# Designing a minibinder for a 4'-phosphopantetheinyl transferase

The target is the 4'-phosphopantetheinyl transferase from Thermomonospora.

Target sequence: MSAADGARFTDSGGVDLADALRLGRAAERTGPAVLARALTERELCECRLAGDRFITEAAIRFSIKESVVKALGGLPPGGRLRDIEVGPAAGDALHRRVRLHGPVRERAAARSGEELRAGAAEWAPGLVLGWAIGTTGRS

Starting binder: GVRISYRRRENEKEFEIELSVTHKGIRFNVHARVDFEDIEDEEIRERKIKILLDAALPFLKEQLESNGMPSEEVERYIREFRKLIYQ

Nothing here has been tested at the bench: every structure and every effect on binding is a prediction.

## The binder's third strand and its surroundings

We begin with binder Ala32 to Asp and Leu52 to Tyr. Ala32, in the third strand, rests on target Val15, while Leu52, in the first helix, grazes target Val15 and Leu17. Against the starting design, our current lead, the predicted hold is far looser. No reliable bound structure emerges, perhaps because charge and bulk suit this greasy patch poorly.

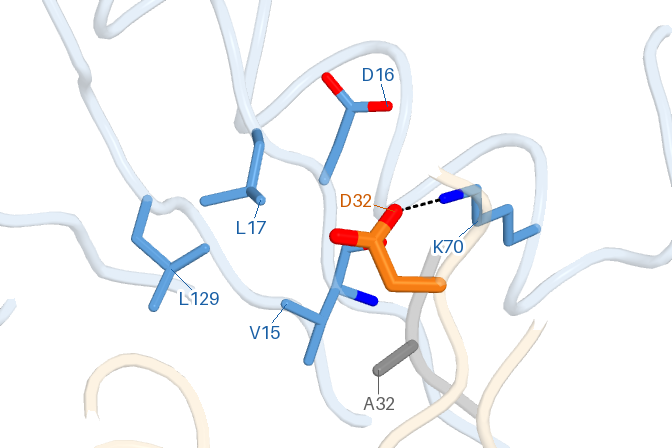
Binder Ala32 to Asp near target Val15, Leu17 and Lys70, with the old side chain gray, the new one orange and target residues blue. Dashes in these pictures mark polar contacts in a single prediction; the description keeps to bonds found in a majority of the models.

Next, in a binder loop, come Phe36 to Leu and Glu40 to Leu. Phe36 brushes target Arg22, and Glu40 sits near the like charge of target Asp19. Together they produce a large loss in predicted binding. The placement becomes uncertain, and the old contacts don't explain why.

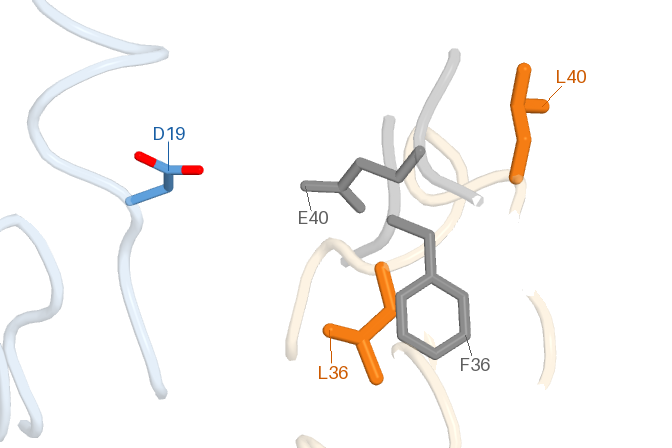
Binder Phe36 to Leu and Glu40 to Leu near target Asp19, overlaid on the earlier pose.

Now take binder Val34 to Trp and Lys48 to Met. The valine lies against target Leu17, and the helix lysine forms a salt bridge with target Asp19. The pair presumably makes the binder far inferior to the current lead. With no dependable complex to inspect, we can suspect crowding by tryptophan or the missing charge.

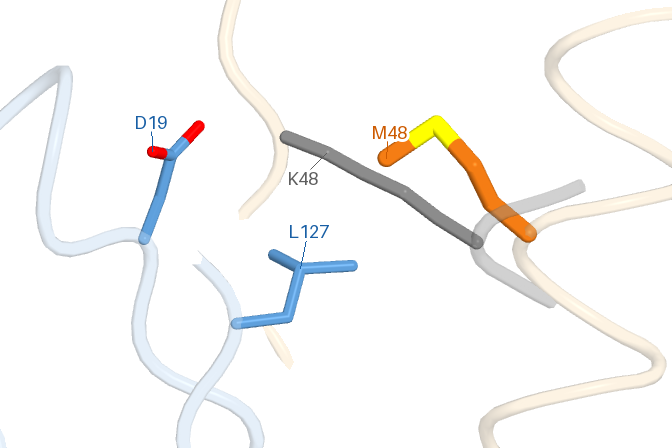
Binder Lys48 to Met near target Asp19 and Leu127, overlaid on the earlier pose.

Another variant combines binder Asn29 to Tyr with Val34 to Tyr. Asn29 makes backbone hydrogen bonds with target Gly13, and Val34 meets target Leu17. Predicted engagement is sharply reduced. The binding mode is unresolved; the rings may be hard to fit where the strands pair.

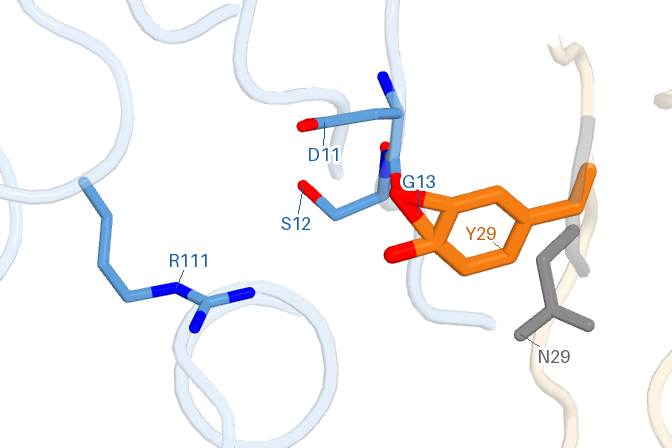
Binder Asn29 to Tyr near target Asp11, Ser12 and Gly13.

Then we have binder Ala32 to Val, over target Val15, and Asp35 to Asn, at a salt bridge with target Arg22. These make computed binding much weaker. No convincing arrangement is found, and either the added bulk or the lost charge could be responsible.

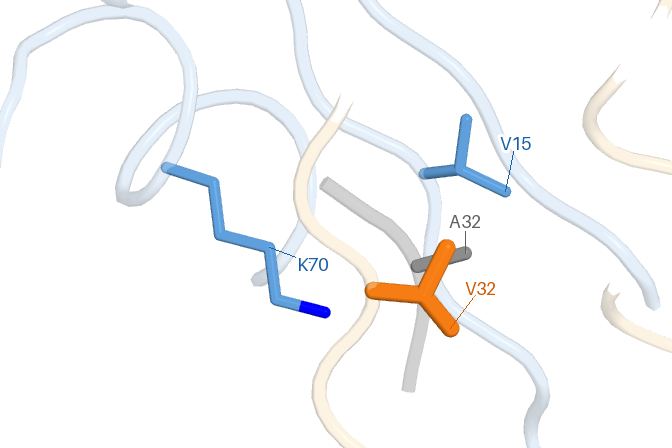
Binder Ala32 to Val near target Val15 and Lys70.

Consider binder Phe28 to Lys with Val34 to Ile, where the old residues contact target Asp11 and Leu17, respectively. This variant is predicted to bind far less strongly, with no trustworthy placement. Even isoleucine may crowd position 34, though losing the aromatic ring could equally be the cause.

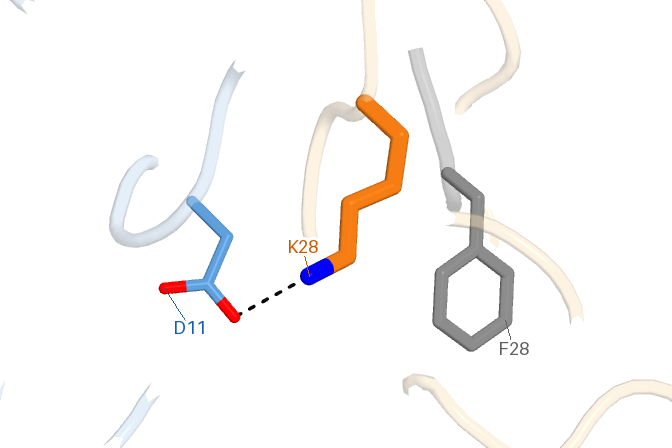
Binder Phe28 to Lys beside target Asp11.

## The strand beside target Lys70

We turn to binder Val30 to Tyr and Arg33 to Asn. Val30 skims target Gly13 and Val15. Arg33 pairs its backbone with target Val15 and Leu17, but presses against the likewise positive target Lys70. Judged against the current lead, the modelled hold is looser. The complex is uncertain; tyrosine may simply be too large here.

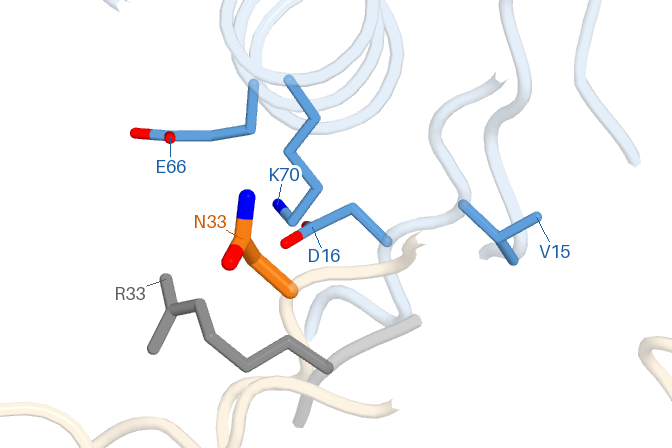
Binder Arg33 to Asn near target Val15, Asp16, Glu66 and Lys70, overlaid on the earlier pose.

Next are binder His31 to Ile and Ser66 to Asn. His31 makes backbone hydrogen bonds with target Gly13 and Val15 and leans on target Lys70; Ser66, in the helix, has no lasting contact. The mutations produce a predicted gain in binding, and both are carried forward. Their contacts are unchanged, so they don't explain the gain, although isoleucine's preference for strands may help.

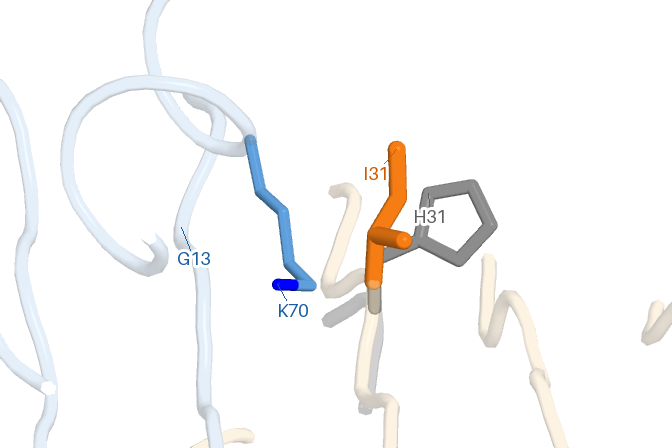
Binder His31 to Ile near target Gly13 and Lys70.

From there we try binder Ile31 to Pro and Arg33 to Lys. Both old residues pair with the target's strand, and Arg33 now also forms a salt bridge with target Asp16. The binder is presumably far inferior to the current lead, with no credible bound structure. Proline is the natural suspect, since it lacks the backbone NH that strand pairing uses.

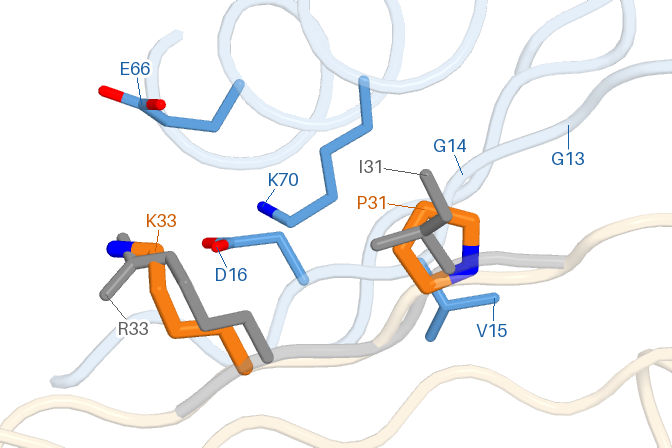
Binder Ile31 to Pro and Arg33 to Lys along target Gly13 to Asp16, near Lys70.

Now come binder Asn29 to Glu and Arg33 to Thr. Asn29 pairs with the backbone of target Asp11 and Gly13, while Arg33 sits by target Asp16 and Lys70. Predicted engagement is greatly improved, and this becomes the current lead. Glu29 adds contact with target Thr10 and a hydrogen bond to target Ser12. Thr33 hydrogen-bonds to target Asp16 and Lys70 without arginine's charge repulsion. Either mutation may drive the gain, which comes despite binder Asp35 losing its salt bridge to target Arg22.

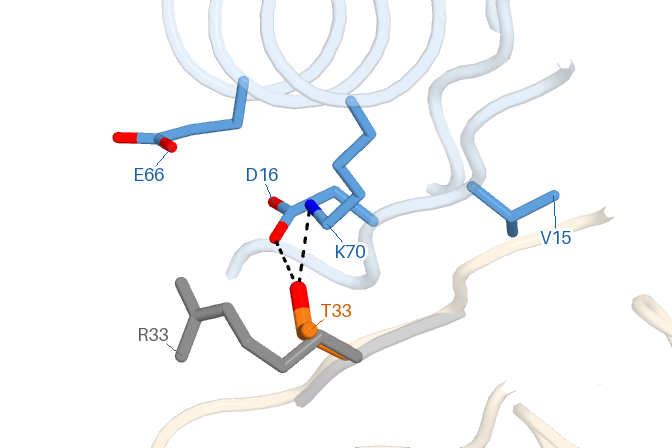
Binder Arg33 to Thr near target Val15, Asp16, Glu66 and Lys70.

## Where strand and helix meet the target's sheet

The next variant has binder Val21 to Leu, Val30 to Ile and Glu62 to Leu. Val21, in the second strand, and Glu62, in the helix, have no persistent target contacts; Val30 only grazes target Gly13 and Val15. The mutations make computed binding stronger, and all are kept. Leu21 stays off the interface, Ile30 settles onto target Gly13, which binder Phe59 leaves, and Leu62 reaches target Ile133. Binder Gly25 gains backbone bonding to target Arg8, and binder Arg27 a salt bridge to target Asp5. Fuller hydrophobic packing and longer strand pairing plausibly contribute.

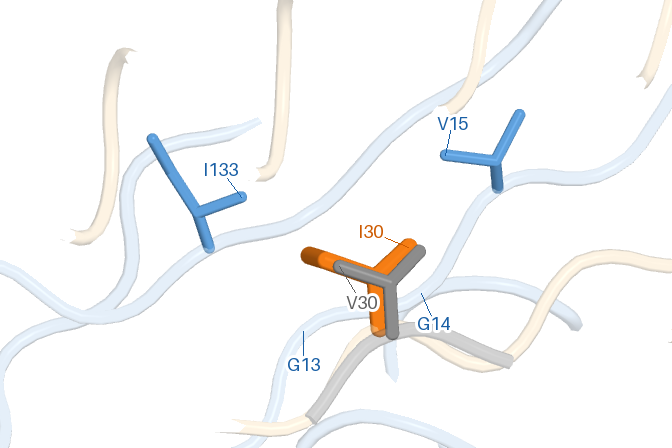
Binder Val30 to Ile near target Gly13, Gly14, Val15 and Ile133.

Then come binder Ile26 to Thr and Ala55 to Gly. Ile26 lightly touches target Ala7, Phe9 and Asp11, and Ala55 nestles against target Trp123 and Leu129. The variant is predicted to bind about as strongly, so the current lead stays. Thr26 rests on target Phe9 while Gly55 nearly loses touch, possibly an even trade.

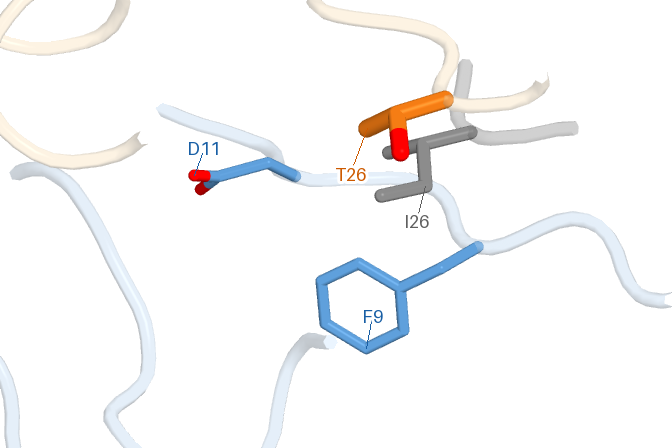
Binder Ile26 to Thr near target Phe9 and Asp11.

Take binder Ile30 to Gln and Val34 to Met, at the contacts with target Gly13 and Leu17. Against the current lead, the predicted hold is far looser. Gln30 hydrogen-bonds to the backbone of target Gly14, but Met34 only brushes target Asp16 and Leu17. The recent Gly25 and Arg27 bonds vanish, and binder Glu14 nears the acidic target Asp16 and Glu66. Poorer packing may have shifted the binder.

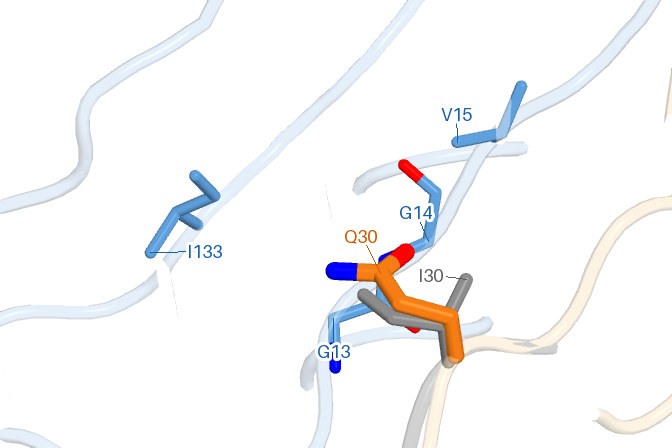
Binder Ile30 to Gln near target Gly13, Gly14, Val15 and Ile133.

In the helix we try binder Lys48 to Tyr and Phe59 to Ala. Lys48 touches target Leu17 and bridges to target Asp19; Phe59 covers target Val15 and Trp131. They produce no net change in predicted binding and are not kept. Tyr48 contacts target Leu17 and Leu127 and hydrogen-bonds to target Asp19. Ala59 retains little contact, but binder Leu62 reaches target Trp131 and binder Asp35 regains its salt bridge, which may compensate.

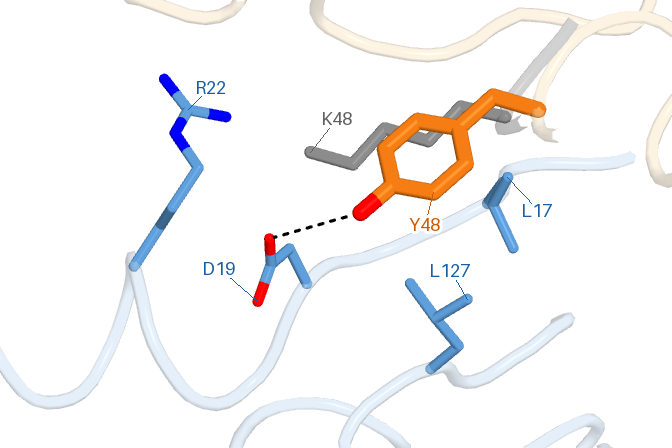
Binder Lys48 to Tyr near target Leu17, Asp19, Arg22 and Leu127.

## The polar side of the paired strands

Next are binder Glu29 to Ser and Thr33 to Leu. Glu29 hydrogen-bonds to target Ser12, and Thr33 to target Asp16 and Lys70. The pair presumably makes the binder far inferior to the current lead. No reliable complex appears; leucine cannot make threonine's side-chain hydrogen bonds, and serine may lack glutamate's reach.

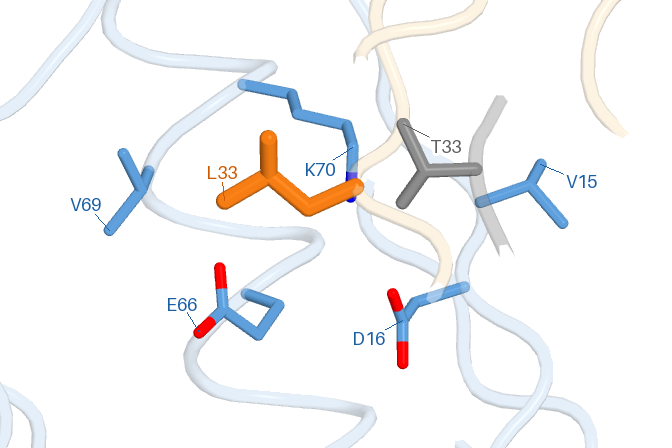
Binder Thr33 to Leu near target Asp16, Val69 and Lys70, overlaid on the earlier pose.

Compare binder Thr33 to Ser with Lys48 to Asn, changing the partners of target Asp16, Lys70 and Asp19. Predicted engagement is comparable, and the current lead stays. Ser33 keeps the backbone pairing and the hydrogen bond to target Lys70, while Asn48 touches target Leu17 without a salt bridge. That suggests a small hydroxyl side chain suffices and the bridge is dispensable.

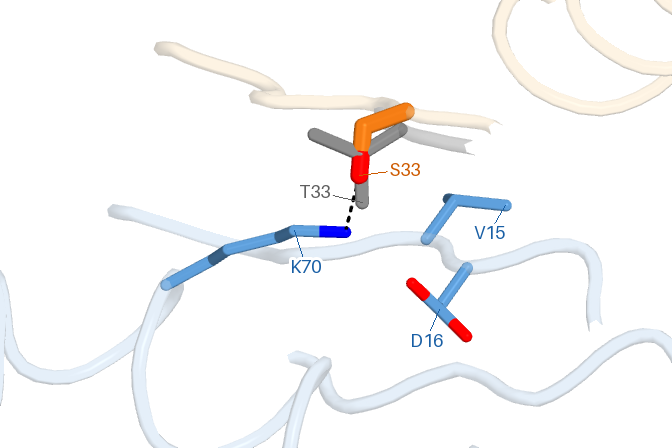
Binder Thr33 to Ser near target Val15, Asp16 and Lys70.

## What the target wants

The best design carries Val21 to Leu, Asn29 to Glu, Val30 to Ile, His31 to Ile, Arg33 to Thr, Glu62 to Leu and Ser66 to Asn. It has a confidently modelled interface and is predicted to bind far better than the start.

Final binder: GVRISYRRRENEKEFEIELSLTHKGIRFEIIATVDFEDIEDEEIRERKIKILLDAALPFLKLQLENNGMPSEEVERYIREFRKLIYQ

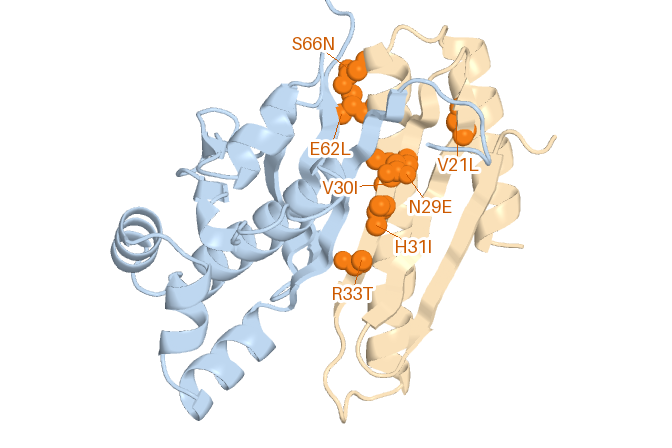
The final complex, with the target pale blue, the binder pale orange and side chains that differ from the start as orange spheres.

The predictions favor a binder strand, roughly positions 25 to 34, pairing its backbone with target Arg8 through Leu17. Since mutations always come in groups, the individual preferences are inferences. On the polar side, they favor Glu29 by target Ser12, Ile31 against target Lys70, and threonine or serine at 33 beside that lysine. On the hydrophobic side, they favor Ile30, a small Ala32 and a compact Val34 over target Gly13, Val15 and Leu17.

The binder's helix adds nonpolar cover, with Ile51, Ala55, Phe59 and Leu62 spread over target Trp123, Leu129, Trp131 and Ile133, though positions 48, 55 and 59 tolerate some change. The predictions argue against proline in the pairing strand, tyrosine or glutamine at 30, long or positive side chains at 33, and anything larger than alanine at 32 or valine at 34.